# Residue replacements in a minibinder against a universal stress protein

Target, a universal stress protein from Candidatus Borrarchaeum sp.: MYTKILVPIDGSKIALKAAGHAINMAKQMNAELVILYVAPETEDTRTRKQLFGDAALEEEIAKFSELFGKSYIKEVERICSTKDVKMHTMIIRGKPGPKIIEEAKKEDIDLIVMGRKSEMTETMQLGPAARYVAEHSKCPVLIITLSAPDFC

Starting binder, 71 residues: MKKYVVVEELETEKGYVIVAIDEDDNPALAFRRDKDGSSKEVYLVPISEVRKDPPNIDEAIEALLELVKRR

A model of the two together, with the target as the first chain:
């Protein structure tokens, strides 16, 4: 049915729950997982200047963000390893919504599985990335909600 | 106390900004500043203490700066 599933993660609990659903689906369908972390491009902020000073070290700050992403990816990789699911991982920089769509096209993804919103809340609204992906995706998008069962 | 290993260290005009990891590969953001003589100030924010879900580097920086300001 599905053969290649994209799971965007951002370190949130809902994203990890979505990854668990995707892992279970991929195991049952013998599909490959692509785990994607999009490191947000951060604009220069007053807070950063207070700690870093006037030295604009955007590359080093981006490296710190990617290390956070690696930690999130390691958690998903650990789960996948125990389930014998074929997968690979990607870390890229940019706006999450647009980058998720771009990578889904590049990787020939036939299903996107993602959390409804980064915050663990009971709101019915889609978060910005999920809204963008639902509106622009050419493949099916499965939105995982807070009430969905845990499979990890 | 958890034991941290430095992964990345960045010298800035205000001191050193450090990314470290604990034994479970959880990152922490730290700041080190030299004081008079050989004494040093070290402030550290583990990812587990960042309030946002998901935690991110900007929230960690903000938390670290609050620690530095309190003295």
């Amino acid at each position: 049915m599905y053969t290649k599933i994209l799971v965007p993660i951002d370190g949130s609990k809902i994203a990890l729950k979505a990854a668990g659903h995707a892992i279970n689906m991929a195991k049952q369908m013998n599909a490959e997982l692509v785990i994607l972390y999009v490191a947000p491009e951060t604009e220069d902020t007053r807070t950063r200047k207070q700690l870093f000073g006037d030295a604009a070290l955007e590359e080093e700050i981006a490296k710190f963000s990617e290390l956070f992403g690696k930690s999130y990816i390691k958690e998903v990789e650990r789960i996948c390893s125990t389930k014998d699911v074929k997968m690979h991982t990607m870390i890229i920089r940019g706006k999450p919504g647009p980058k998720i769509i771009e990578e889904a096209k590049k990787e020939d993804i036939d299903l996107i599985v993602m959390g409804r919103k980064s915050e663990m809340t009971e709101t019915m609204q889609l978060g910005p990335a999920a809204r963008y992906v639902a509106e622009h995706s050419k493949c099916p998008v499965l939105i995982i909600t807070l009430s969905a069962p845990d499979f990890c | 106390m958890k034991k941290y290993v430095v992964v990345e260290e960045l010298e800035t005009e205000k001191g050193y900004v450090i990314v470290a990891i604990d034994e479970d590969d959880n990152p922490a953001l730290a700041f080190r500043r030299d004081k008079d003589g050989s004494s040093k100030e070290v402030y550290l924010v583990p990812i587990s203490e960042v309030r946002k879900d998901p935690p991110n580097i900007d929230e960690a920086i903000e938390a670290l700066l609050e620690l530095v300001k309190r003295r």

The site centers on a largely helical stretch of the target, from T47 to K74. Its nonpolar residues L51, F52, I61, F64, L67 and F68 face the binder's three strands and helix, while a binder loop reaches target D10, S12 and K13. All structures and binding effects here are computational predictions, with no experimental measurement behind them.

Each design is made from the best one so far, called the reference, which is initially the starting binder.

## Design 1: D53->N and P54->I

Binder loop residue D53 touches target S12 and K13 and hydrogen-bonds to the K13 backbone; P54 rests on target D10, S12 and S118. As a variant of the reference, this design is a far weaker predicted binder, with no reliable placement on the target. Losing either the charge or proline's rigidity could unsettle the loop.

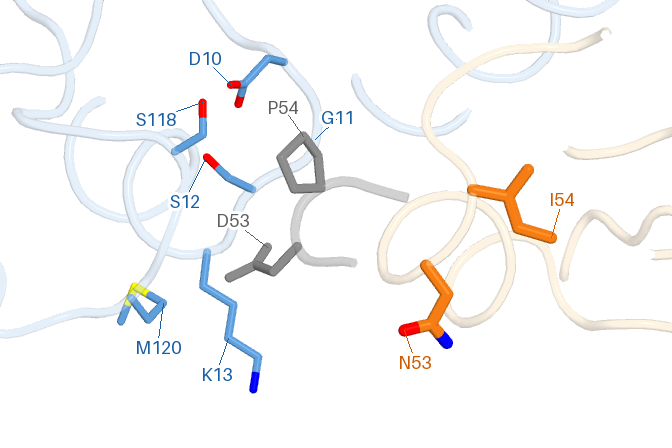
D53->N and P54->I overlaid on the reference pose near target D10, S12, K13 and S118, with old side chains gray, new ones orange and target residues blue. These views use one predicted model apiece and draw its polar contacts as dashes; the description keeps to bonds found in a majority of the models.

## Design 2: V19->D and I57->P

V19, on binder strand 2, contacts target F64 and L67, and helical I57 contacts target I61 and F64. The pair is likely very detrimental to binding, and the pose becomes uncertain. Aspartate may bury a charge against nonpolar residues, while proline may distort the helix.

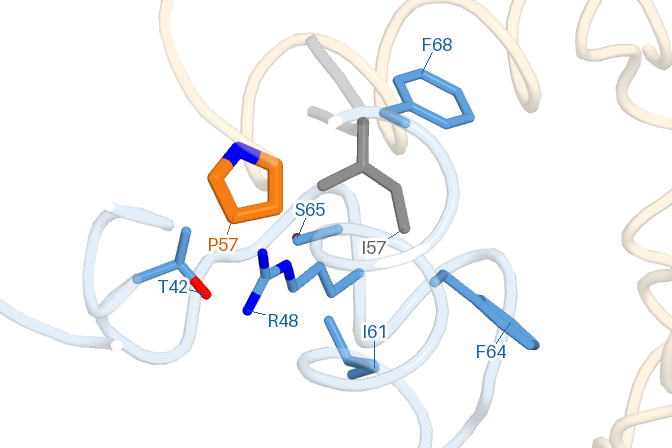
I57->P overlaid on the reference pose near target I61, F64 and F68.

## Design 3: E13->L and I47->M

In the binder's loops, E13 touches target G53 near the like-charged D54, and I47 lies against target F68 and Y72. Relative to the reference, these replacements make the predicted interaction much weaker. No dependable complex emerges, so removing a possible repulsion brings no net gain here, though either change could be responsible.

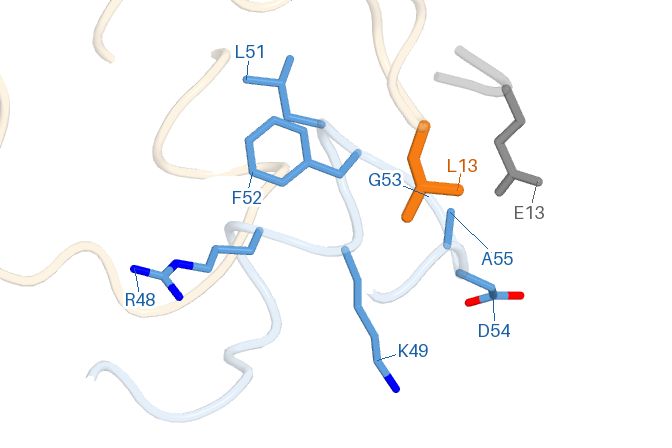
E13->L overlaid on the reference pose near target F52, G53 and D54.

## Design 4: E13->N

Binder E13, beside target G53 and D54, now changes alone to a shorter, neutral residue. The variant is expected to bind far more weakly and lacks a trustworthy pose. The contacts do not explain why glutamate is preferred so near another acid.

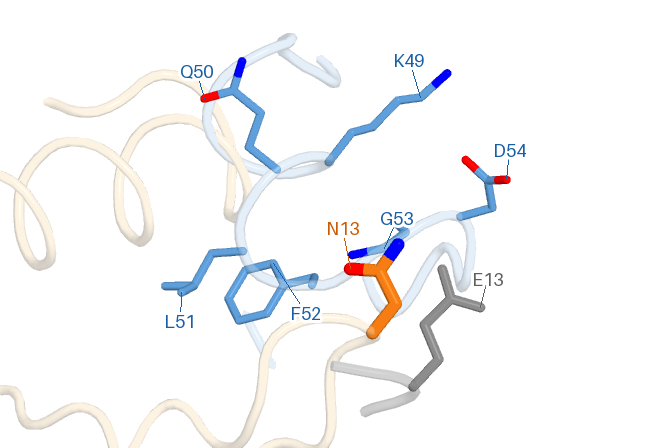
E13->N overlaid on the reference pose near target G53 and D54.

## Design 5: P27->W

P27, on binder strand 3, sits against target F68 and S71. Tryptophan is likely to harm binding greatly, and its contacts cannot be assigned. Its double ring may be too large for the space against the target helix.

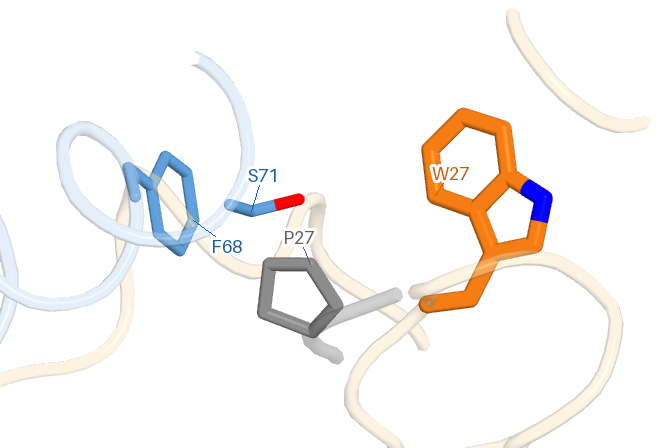
P27->W overlaid on the reference pose beside target F68 and S71.

## Design 6: T12->W

T12, on binder strand 1, touches target F52. The replacement makes the modelled interaction much weaker and leaves the binding mode unresolved. An aromatic partner for F52 is chemically plausible, but there may be too little room here.

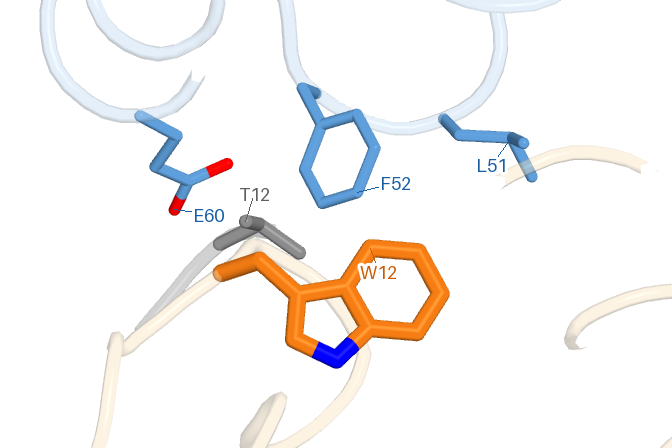
T12->W with target L51, F52 and E60.

## Design 7: K14->R

Binder loop residue K14 leans on target L51. The arginine variant is a weaker predicted binder than the reference, without a well-defined pose. Since the charge is preserved, the broader guanidinium tip may be the difficulty.

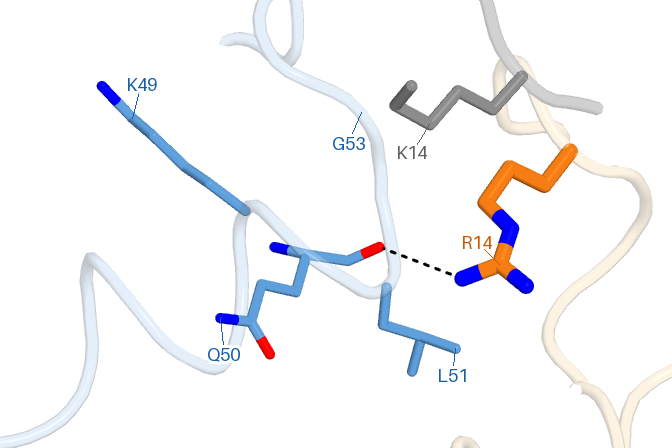
K14->R with target Q50, L51 and G53.

## Design 8: E8->W and L64->Y

E8, on binder strand 1, contacts target F64, and L64, in the binder helix, contacts target L51. Together the replacements are likely very unfavorable for binding. No clear docking results; either large ring might crowd the interface.

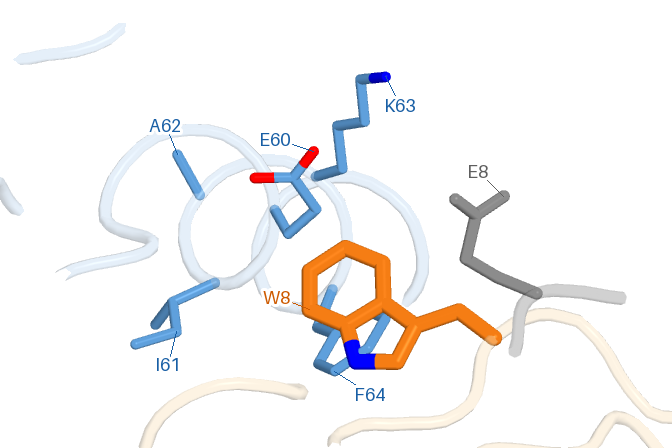
E8->W overlaid on the reference pose near target E60, K63 and F64.

## Design 9: N56->W

N56, just before the binder helix, has no persistent target contact. Tryptophan makes the computed interaction far weaker, with no convincing pose. Lost contacts cannot account for this, but asparagine may help shape the turn into the helix.

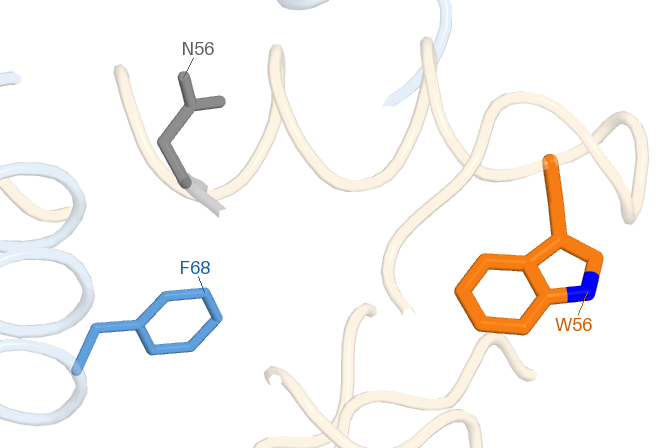
N56->W overlaid on the reference pose near target F68.

## Design 10: N56->D and I57->V

Binder N56 has no lasting partner, whereas I57 meets target I61 and F64. The double variant is a much weaker predicted binder whose position is uncertain. Both changes are conservative, but the added charge or the missing methyl group may matter in a snug junction.

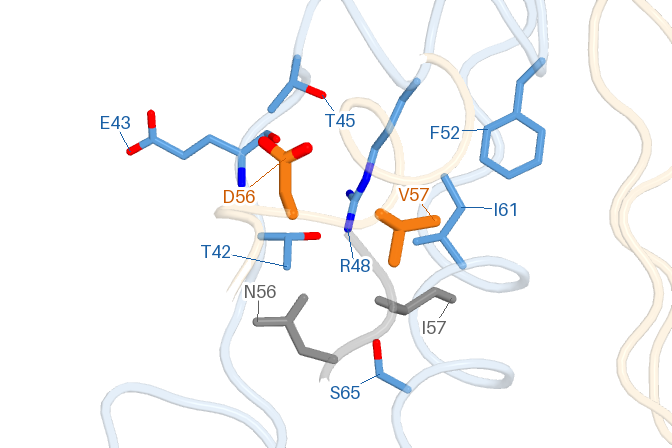
N56->D and I57->V overlaid on the reference pose near target R48, F52 and I61.

## Design 11: E13->Q and F31->K

Binder E13 borders target G53 and D54, while F31, on strand 3, contacts target L51. The pair is likely to impair binding severely, and no reliable arrangement appears. Lysine suits a leucine surface poorly, but every design lacking E13 has fallen back, so the cause stays open.

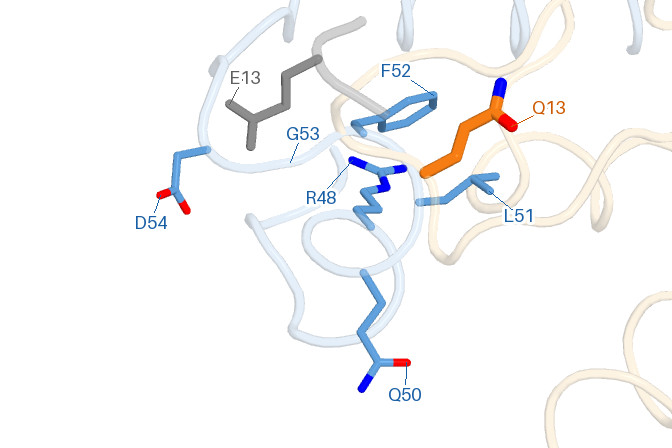
E13->Q overlaid on the reference pose near target G53 and D54.

## Design 12: P55->I

Binder loop residue P55 only grazes target G11, F68 and Y72. Isoleucine makes the predicted interaction much weaker, and the pose is doubtful. With so little direct contact, proline probably contributes by restraining the backbone.

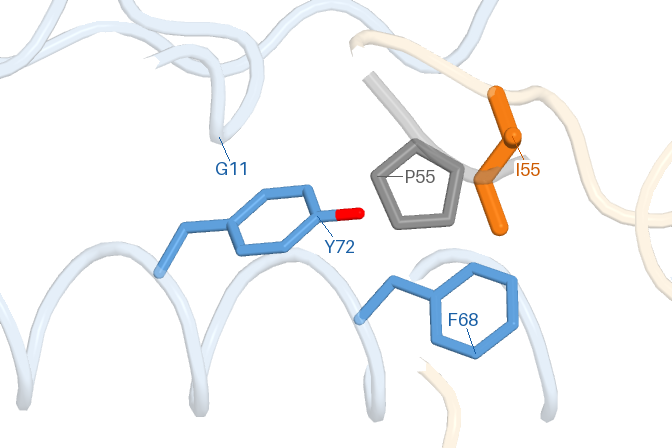
P55->I with target G11, F68 and Y72.

## Design 13: V17->F and L29->I

V17, on binder strand 2, touches target F52 and F64, and L29, on strand 3, touches target F64. This variant is a far stronger predicted binder and becomes the reference, carrying both replacements forward.

Binder F17 keeps the F52 contact, gives up F64, and reaches target L57, E60 and I61, while I29 stays on F64. The ring plausibly fills a mostly nonpolar hollow that valine cannot span. Neither replacement is tried alone, so the gain belongs to the pair.

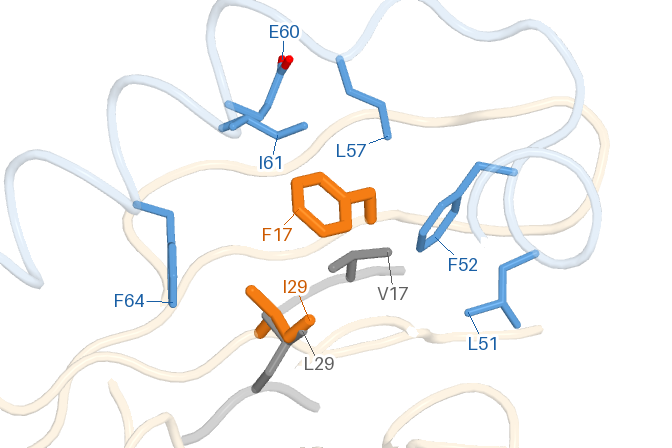
V17->F and L29->I with target F52, L57, E60, I61 and F64.

## Design 14: E8->D

In the new reference, binder E8 rests against target K63 and lies near the like-charged E60. Aspartate is likely beneficial for binding, and this design becomes the reference.

D8 loses the K63 contact and remains close to target E60, so the contacts offer no clear explanation. A shorter side chain may simply fit this edge more easily.

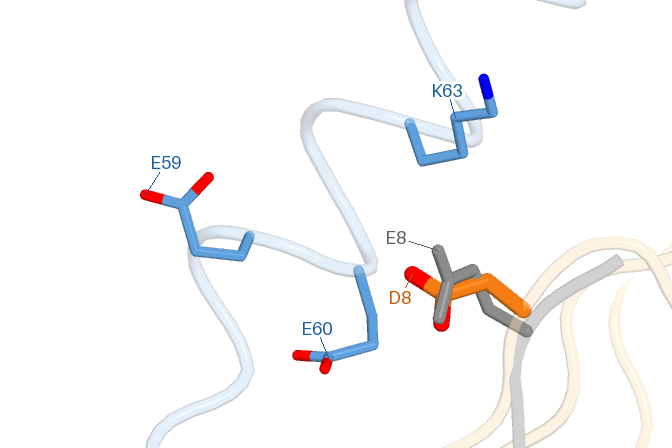
E8->D with target E59, E60 and K63.

## Design 15: D25->G

D25, on binder strand 3, forms a salt bridge with target K74. Glycine makes the predicted interaction far weaker, with no secure placement. It cannot form the ion pair and may also loosen the backbone.

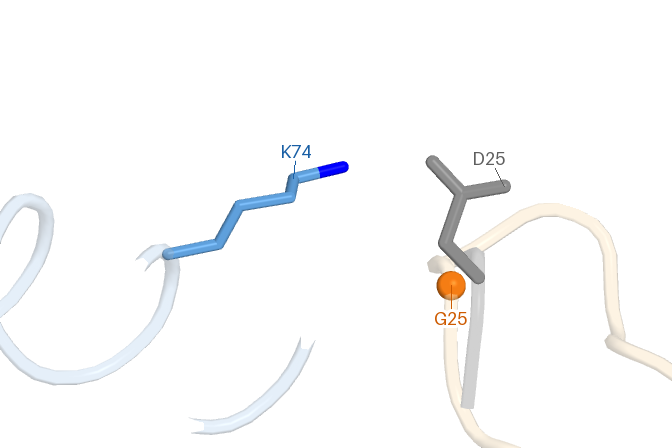
D25->G overlaid on the reference pose beside target K74.

## Design 16: I47->V and D58->E

Binder I47 now contacts target F64 and F68, and helical D58 forms a salt bridge with target R48. The variant is expected to bind much more weakly, and its contacts remain undetermined. Valine may cover the rings less well, or the longer acid may misalign the salt bridge.

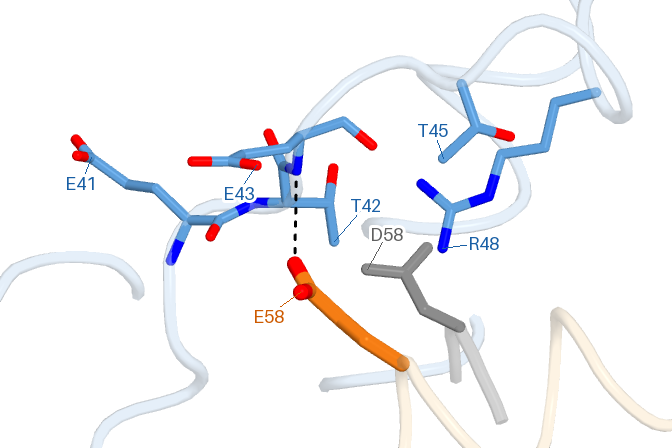
D58->E with target E43, T45 and R48.

## Design 17: F17->N

Binder F17 nestles among target F52, L57, E60 and I61. Asparagine is likely very detrimental to binding and yields no credible pose. A small polar amide probably leaves this hollow underfilled, consistent with the ring mattering in design 13.

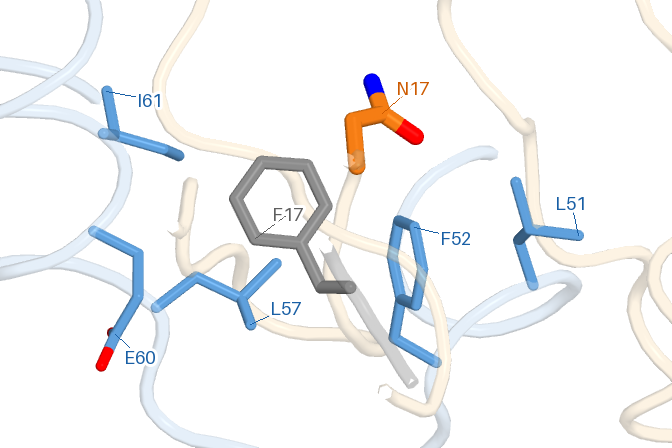
F17->N overlaid on the reference pose among target F52, L57, E60 and I61.

## The resulting binder and what the target favors

Design 14 is the best overall, combining V17->F, L29->I and E8->D. It has a confidently modelled interface and is predicted to bind far better than the start.

Final binder: MKKYVVVDELETEKGYFIVAIDEDDNPAIAFRRDKDGSSKEVYLVPISEVRKDPPNIDEAIEALLELVKRR

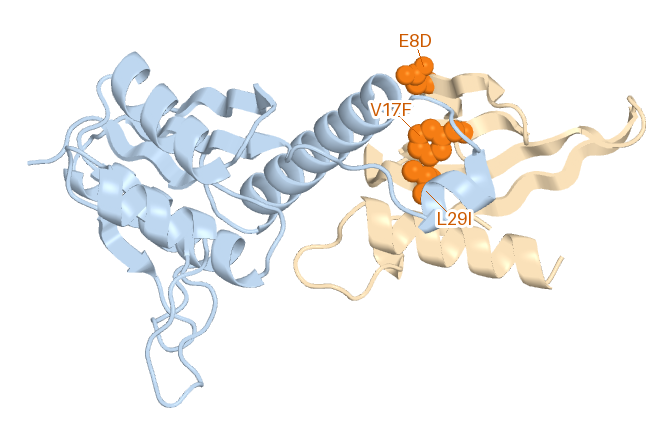
The final complex, with the target pale blue, the binder pale orange and side chains that differ from the start as orange spheres.

The predictions favor a closely fitted nonpolar center. An aromatic ring at binder position 17 reaches target F52, L57 and I61, while binder V19, P27, I29, I47 and I57 cover target F64 and its neighbors. Binder F31, L64 and L65 surround target L51. Many of these positions change only in pairs, and L65 never does, so their individual requirements are less certain.

At the rim, the predictions favor aspartates at binder positions 25 and 58, opposite target K74 and R48, and a short acid at 8. They also favor keeping binder E13, K14 and the loop from D53 to N56, including residues with little direct contact.

The changes to avoid, on this computed evidence, are tryptophan at binder positions 12, 27 and 56, polar or charged residues in the nonpolar center, and loss of the loop prolines. Extra bulk appears useful only where the target leaves room for it.